User: My target is SarZ, a bacterial helix-turn-helix transcriptional regulator. Where does this minibinder sit on it?

Target: MHVKSTDLPATAPLPLSDFLCFAVYSANLAFGRAYKPILDELGLTYPQYITIIALWEQDNQTVSGLGEKLFLESNTLTPMLKKLEAMGYLERRRDPEDERQVRVSLTKSGRRLREKSLKMDLTDATGLAPNEFAKLQEAIVTLRGNLIRSIETDE

Starting binder: SPPLTYAEQVAAAQYLMAEMFKLQQLALTIMSVDIDNPAVREFYDRMHEYSEAIVKAIMEQDYAEGFRILDEQADYAEEFVREYEAQQ

A model of the two together, with the target as the first chain:
């Protein structure tokens, strides 16, 4: 269904529910609220939490590769990794193949933290059946890819 | 003053969302490096509450209230950051 902008009444308010960007942003705030009990128990922020998950799935990543995977800028990621290292959850070391790069690996404590978090699940809070969840995730990933390509094209 | 046009309402909502996102990310960044500091946790919690209130104002199409809350959020963040950096 296509509605052209010229078909809309000039003075009619556009329902905010038609704004995809608002739906995404408000859902993100809701996720933050929903994750709060889990994150409080783990003693982590959400970016720290997803960093641990990413390293659990693929250990020994470069800081730059991790930043790309998590959509975090290095000036945000580096201080956070230093904090996680101070908390004993990961180690940072120079890449033996490129000393300009830093590699990041989970400690035993970091792995235990992830294992503890595996018992914590928000699936029921989403209200989505597994196939609905998968479709929504795919759609959001597609949207993100399209937006990133649009930005790169306009540069 | 006259009521906002449709285009002005769209622009207001987009501006509010962009600005509160920047402020929310600032709070999350500070907490991600200093989560053990109770003042930082309180700062994050209050900033999140401001953001939720702005979302509510947008949903109710009360953009004047949204801007008022954003001004409060920004003032609170500026004061917190100034004091926080002075302690570093």
């Amino acid at each position: 269904m296509h509605v052209k902008s010229t078909d809309l009444p000039a003075t009619a308010p556009l329902p905010l529910s038609d704004f995809l960007c608002f739906a995404v942003y408000s859902a993100n705030l809701a996720f933050g609220r929903a994750y709060k009990p889990i994150l409080d128990e783990l003693g982590l922020t959400y970016p720290q939490y997803i960093t641990i998950i990413a390293l659990w799935e693929q250990d020994n990543q470069t800081v730059s590769g991790l930043g790309e995977k998590l959509f975090l800028e290095s000036n945000t990621l580096t201080p956070m990794l230093k904090k996680l290292e101070a908390m004993g959850y990961l180690e940072r070391r120079r890449d033996p193949e490129d000393e300009r790069q830093v590699r990041v690996s989970l400690t035993k404590s970091g792995r235990r933290l992830r294992e503890k978090s595996l018992k914590m699940d928000l699936t029921d809070a989403t209200g989505l059946a597994p196939n609905e969840f998968a479709k929504l995730q795919e759609a959001i990933v597609t949207l993100r890819g399209n937006l990133i390509r649009s930005i790169e094209t306009d540069e | 003053s006259p009521p906002l046009t449709y285009a002005e309402q769209v622009a207001a909502a987009q501006y509010l969302m962009a600005e509160m996102f920047k402020l929310q990310q600032l709070a999350l960044t500070i907490m991600s490096v200093d989560i053990d500091n109770p003042a930082v946790r309180e700062f994050y919690d209050r900033m999140h509450e401001y953001s939720e209130a702005i979302v509510k104002a947008i949903m109710e199409q009360d953009y004047a209230e949204g801007f008022r809350i954003l001004d409060e959020q920004a003032d609170y963040a500026e004061e917190f950051v100034r004091e926080y950096e002075a302690q570093q």

Model: Its first two helices and their connecting loop cover a mostly helical site. This runs from the target's hydrophobic Leu16, Phe22, Tyr25 and Leu29, past Arg33 and Lys36, to a patch around Thr45, Pro47 and Pro79. All structures and outcomes here are computed predictions, untested by experiment. Each candidate is compared with its parent, the best design so far.

User: What is your verdict on Ser32Asn: a help, a hindrance, or neither?

Model: A large help to predicted binding. In helix 1, both residues hydrogen-bond to target Thr45, make a backbone hydrogen bond with Gln48 and touch Met80. The longer asparagine also reaches target Pro47, while binder Ile35 gains contact with target Thr45. Extra packing with the polar bonds intact may explain the gain here. This becomes the parent.

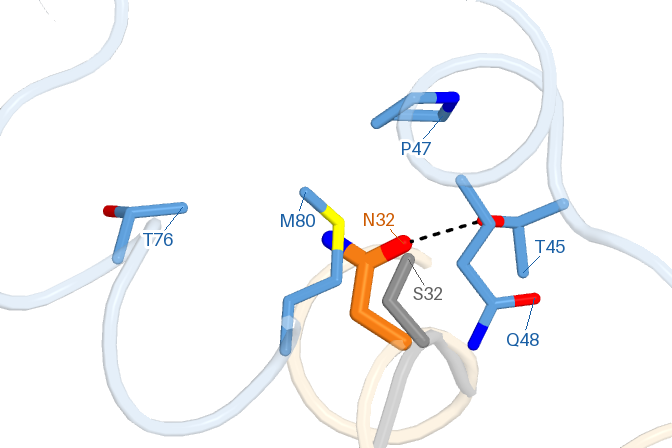
Ser32Asn, with the old side chain gray, the new one orange, and target Thr45, Pro47, Gln48 and Met80 blue. In every panel, a dashed line is a polar contact in that particular model; the text counts only contacts that most of the models share.

User: Evaluate the effect of Ala13Gly with Asp36Met on affinity.

Model: Predicted affinity drops sharply. In helix 1, glycine gives up most of alanine's contact with target Leu16. In the loop, uncharged methionine cannot keep aspartate's salt bridge to target Lys83. Binder Asn32 also loses target Pro47. Either replacement could be responsible, and neither is kept.

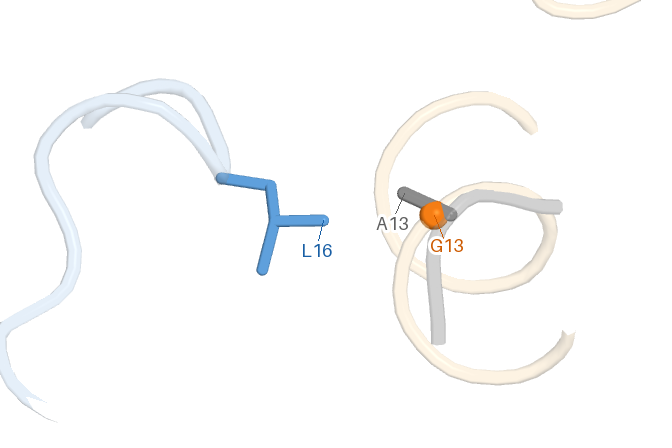
Ala13Gly beside target Leu16.

User: How does Glu52Leu compare with the parent?

Model: It matches the parent closely in predicted affinity and is set aside. This helix 2 position trades a salt bridge with target Arg33 for packing against Leu29 and Arg33, and binder Val10, Ala13 and Val55 lose contacts. Binder Glu49 takes over the bridge, which may compensate.

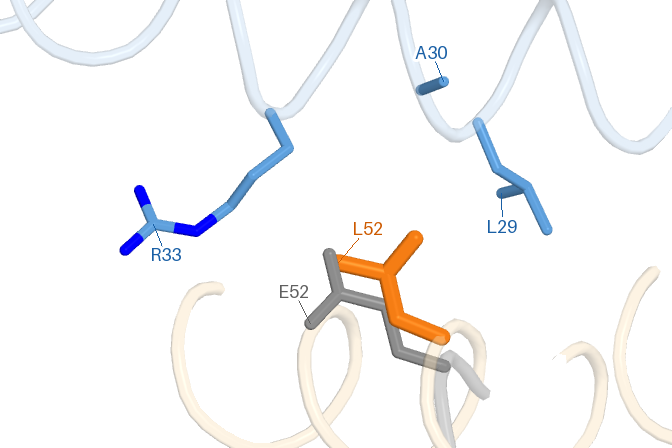
Glu52Leu beside target Leu29, Ala30 and Arg33.

User: Is Val33Lys worth pursuing?

Model: No, it is predicted to bind far worse. Valine, at the end of helix 1, rests against target Pro79, whereas the lysine candidate cannot be placed reliably. A long, charged side chain probably suits that nonpolar ring poorly.

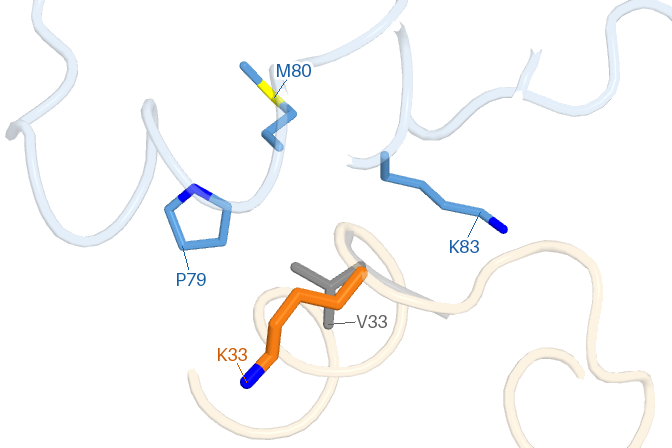
Val33Lys near target Pro79, Met80 and Lys83.

User: I only have budget for improved binding. Does Val10Met with Val33Asp qualify?

Model: It doesn't; expected binding falls steeply. In the parent's helix 1, Val10 touches target Phe19 and Val33 touches target Pro79. The candidate's docking is too uncertain to describe. Another charge at position 33 is a plausible cause, but this pair cannot isolate it.

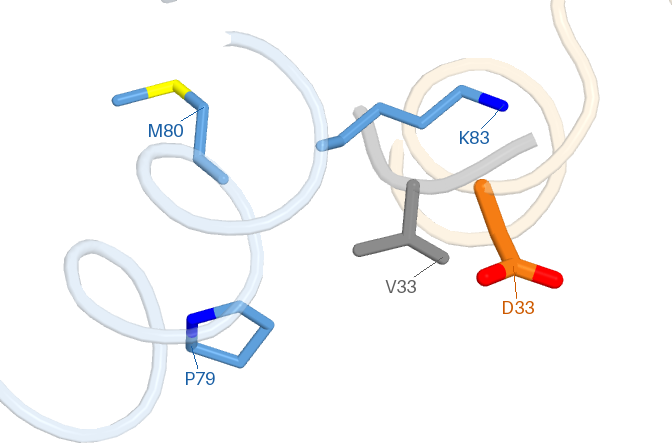
Val33Asp near target Pro79, Met80 and Lys83.

User: Does Met31Tyr make the binder less effective?

Model: Yes, much less effective in the prediction, so the parent stays. Methionine, late in helix 1, lies against target Thr45, and with tyrosine no dependable arrangement emerges. A rigid ring may not fit where a flexible chain does.

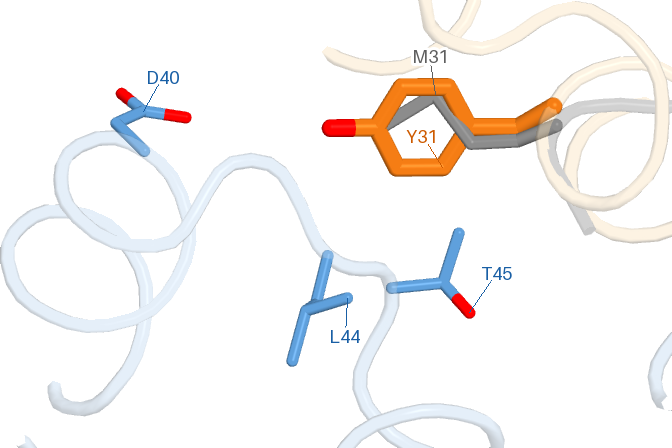
Met31Tyr near target Asp40, Leu44 and Thr45.

User: Is Asn32Ile a help, a hindrance, or neither?

Model: A major predicted hindrance, so asparagine stays. The model cannot settle on a placement for this candidate. Isoleucine is branched and nonpolar, and its inability to reproduce asparagine's hydrogen bond to target Thr45 may be the cause.

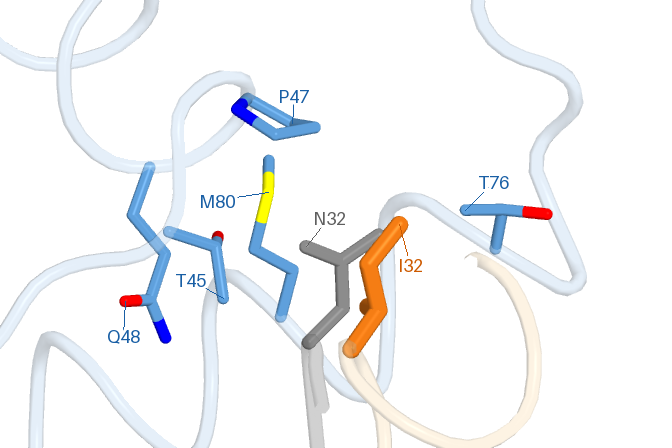
Asn32Ile among target Thr45, Pro47, Gln48 and Met80.

User: Evaluate Met17Gln together with Leu28Tyr.

Model: Computed affinity decreases greatly, and both are dropped. In the parent's helix 1, Met17 lies against target Phe22 and Tyr25, and Leu28 against target Thr45 and Pro47. The candidate has no trustworthy bound structure. Added polarity beside the aromatic rings, added bulk at position 28, or both could be to blame.

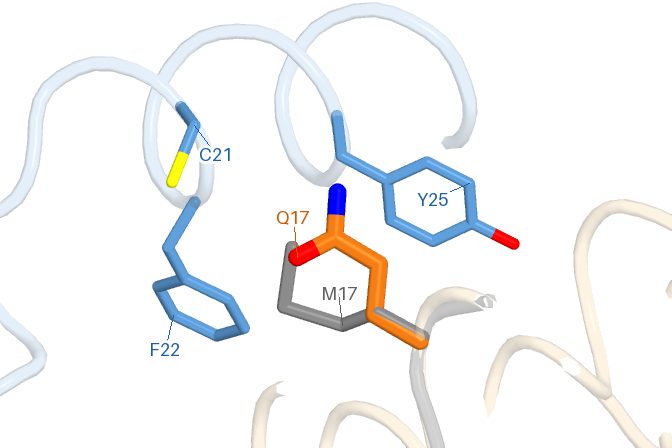
Met17Gln, laid onto the parent's pose, with target Cys21, Phe22 and Tyr25.

User: How does Gln24His with Glu49Asp compare with the parent?

Model: It outperforms the parent in predicted affinity. In helix 1, Gln24 only grazes target Leu29, and histidine remains marginal beside Tyr25 and Leu29. In helix 2, Glu49 hardly meets target Arg33, but the shorter aspartate forms a salt bridge with it. That bridge could contribute, though the pair does not separate the two effects. Both enter the new parent.

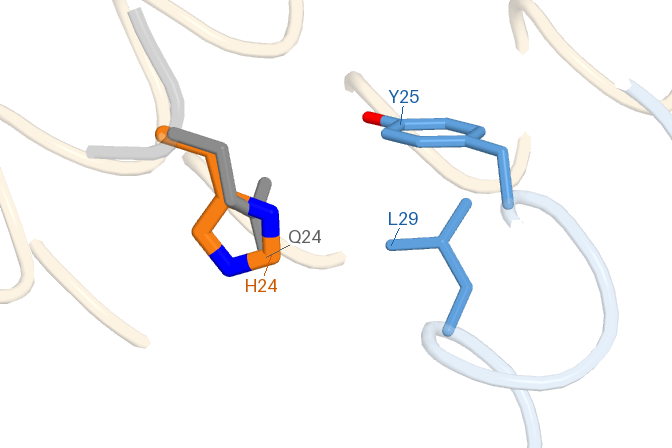
Gln24His near target Tyr25 and Leu29.

User: Is Asn32His worth pursuing?

Model: No, its modelled binding is far worse. Histidine retains the contacts with target Pro47 and Met80 and the backbone bond with Gln48, but touches Thr45 without hydrogen-bonding to it. This suggests that packing alone cannot stand in for that bond.

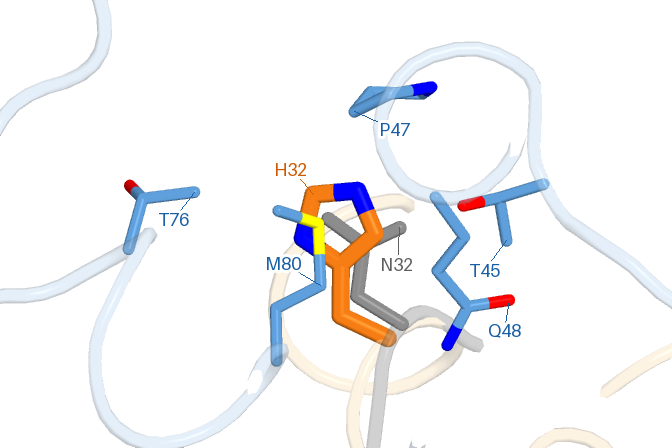
Asn32His among target Thr45, Pro47, Gln48 and Met80.

User: Does Met20Ser qualify for my improvements-only budget?

Model: It qualifies; predicted binding goes up, making this the parent. Methionine in helix 1 leans on target Tyr25, which the small, polar serine scarcely reaches. Meanwhile, binder Tyr6 gains contact with target Phe19. Less bulk may let the helix settle better, although the local contacts do not explain the gain.

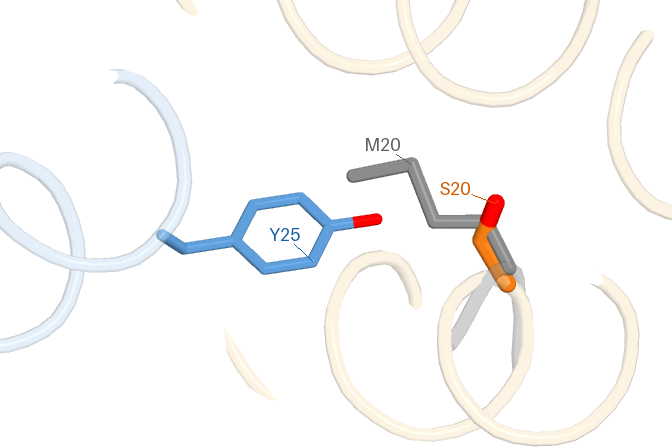
Met20Ser beside target Tyr25.

User: Does Val33Ile with His48Phe make the binder less effective?

Model: No, it is predicted to be about equally effective, and the parent stays. Isoleucine preserves valine's nonpolar contact with target Pro79. In helix 2, phenylalanine keeps histidine's packing against target Leu29 and Gly32 and adds Arg33, but loses the hydrogen bond to Leu29's backbone. Binder Tyr6 also loses target Phe19. Gains and losses may cancel.

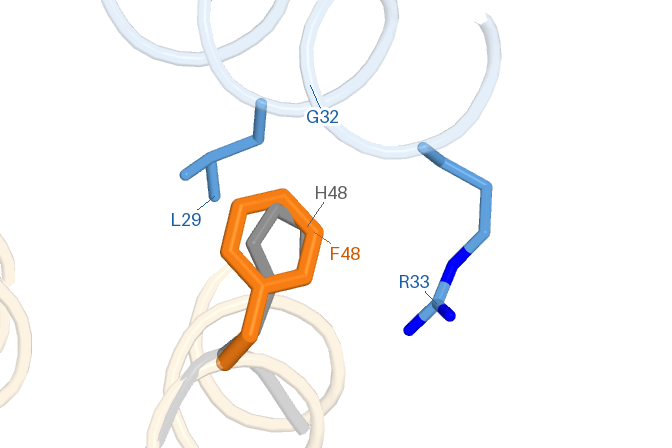
His48Phe beside target Leu29, Gly32 and Arg33.

User: What is your verdict on Val10Met alone?

Model: Neither help nor hindrance to predicted binding, so valine stays. Both hydrophobic side chains contact target Phe19. This points to Val33Asp as the trouble in the earlier pair, although the parent has since changed.

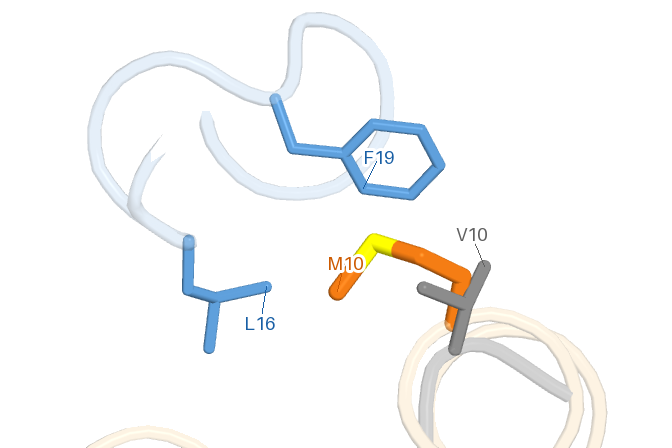
Val10Met near target Leu16 and Phe19.

User: Evaluate the effect of Leu28Gln.

Model: There is no discernible effect on computed affinity, and it is not kept. Glutamine holds leucine's contact with target Pro47 but not Thr45, and binder Tyr6 stops packing against target Leu14. Position 28 apparently tolerates a polar side chain of similar size.

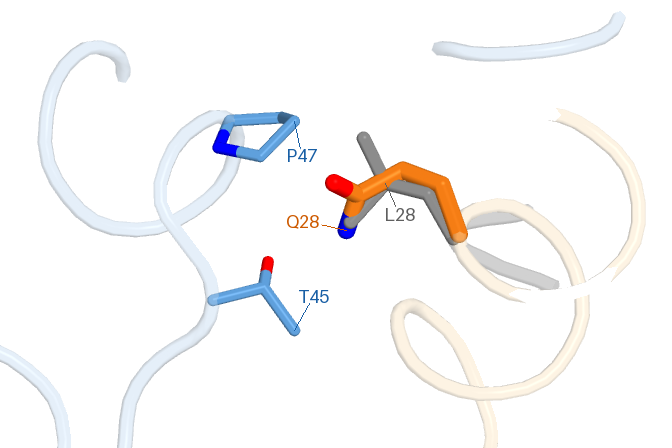
Leu28Gln beside target Thr45 and Pro47.

User: How does Tyr63Leu measure up to the parent?

Model: Their predicted affinities are close, so the parent stands. Tyrosine in helix 3 just brushes target Leu16, and leucine makes no consistent contact. There seems to be little to lose at this fringe.

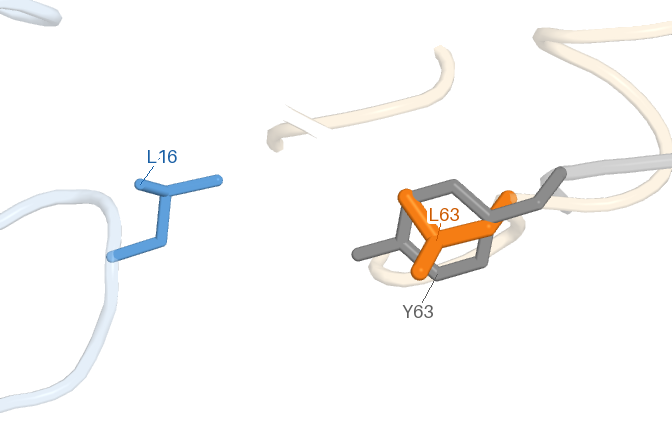
Tyr63Leu near target Leu16.

User: Is Ala13Ile worth pursuing?

Model: Not for binding, which is predicted to be essentially unchanged. Alanine's contact with target Leu16 gives way to a glancing one with Phe22. Binder Tyr6 and Val10 lose target Phe19, while binder Gln9 gains a hydrogen bond to the backbone of target Ala12. This end of the interface may rearrange around the larger side chain.

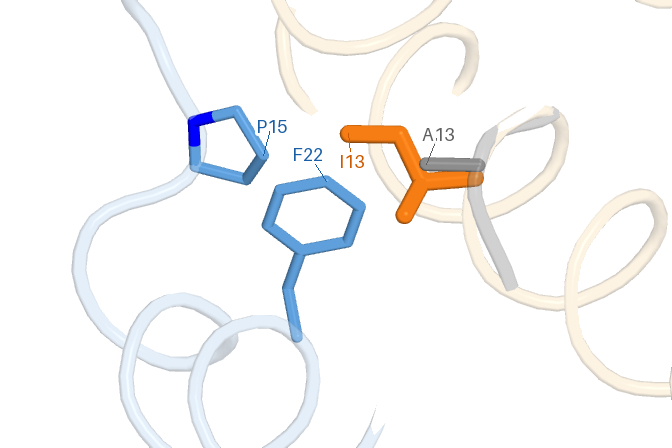
Ala13Ile, with the old binder laid onto the new pose, near target Pro15 and Phe22.

User: Does Phe21Gly with Asn32Ser earn a place in my budget?

Model: It doesn't; expected binding is flat. Glycine in helix 1 gives up most of phenylalanine's contact with target Tyr25. Serine keeps the bonds to target Thr45 and Gln48 and the Met80 contact, but loses Pro47. Given asparagine's earlier advantage, the contacts do not explain this tie. That advantage may depend on the surrounding sequence.

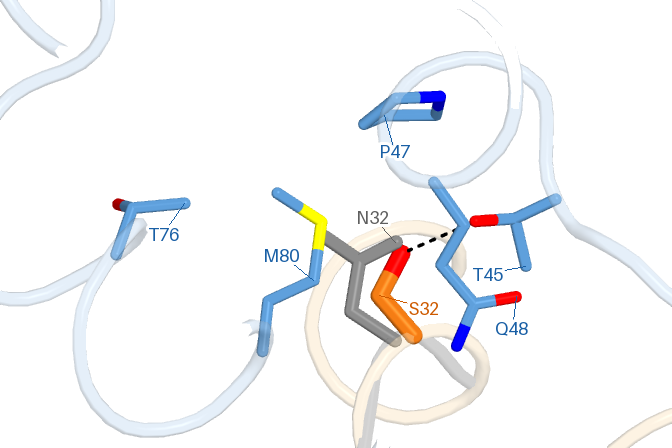
Asn32Ser among target Thr45, Pro47, Gln48 and Met80.

User: Does Ile58Met make the binder less effective?

Model: No, it is about as effective in the model, and isoleucine stays. Both residues reach from helix 2 to target Leu16 and Phe22, so either hydrophobic shape seems to serve. Binder Tyr6 gains contact with target Leu8 without evident benefit.

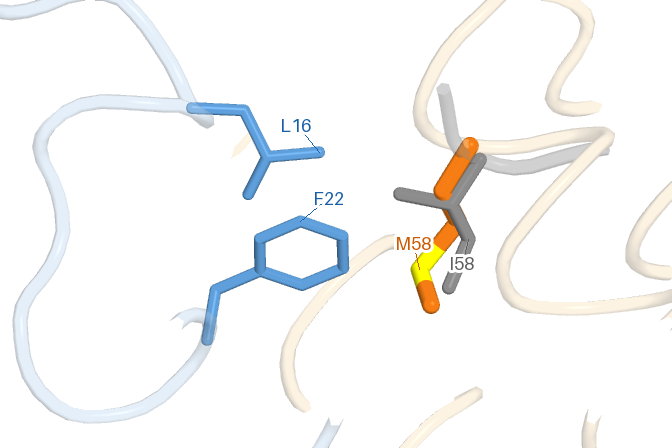
Ile58Met beside target Leu16 and Phe22.

User: Which design ranks highest overall?

Model: The one carrying Met20Ser, Gln24His, Ser32Asn and Glu49Asp, which is predicted to bind far better than the start.

Its sequence: SPPLTYAEQVAAAQYLMAESFKLHQLALTIMNVDIDNPAVREFYDRMHDYSEAIVKAIMEQDYAEGFRILDEQADYAEEFVREYEAQQ

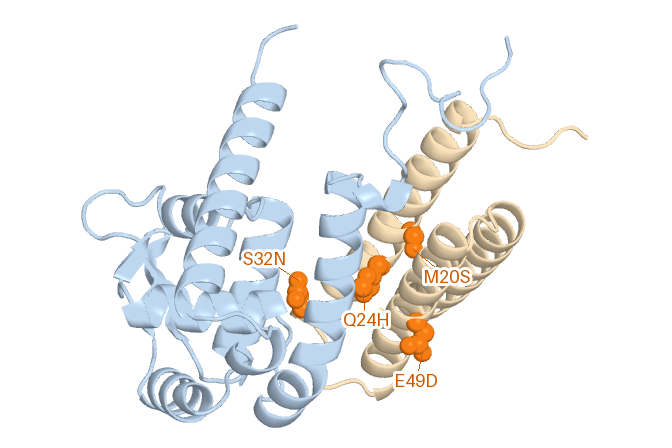
The whole final complex, with the target pale blue, the binder pale orange and side chains that differ from the start as orange spheres.

User: What does this target want from a binder?

Model: The predictions favor a compact hydrogen-bonding residue at binder position 32, facing target Thr45. Asparagine does best, though serine ties alongside Phe21Gly in a later parent. Around it, they favor flexible Met31 and a branched, nonpolar residue at 33 against target Pro79.

Along the helices, binder Tyr6, Val10, Met17, Val55, Ile58 and Met59 cover the target's hydrophobic stretch from Leu16 to Leu29, with methionine tolerated at 10 and 58. Acidic binder residues meet the target's positive charges: Asp36 with Lys83, Asp45 with Lys36, and Asp49 and the replaceable Glu52 with Arg33. Small serine is favored over methionine at binder position 20, and His24 and Asp49 are favored as a pair.

The predictions argue against charge at binder position 33, isoleucine or histidine at 32, and tyrosine at 31. They also disfavor Ala13Gly with Asp36Met, and Met17Gln with Leu28Tyr, without showing which member of each pair is responsible.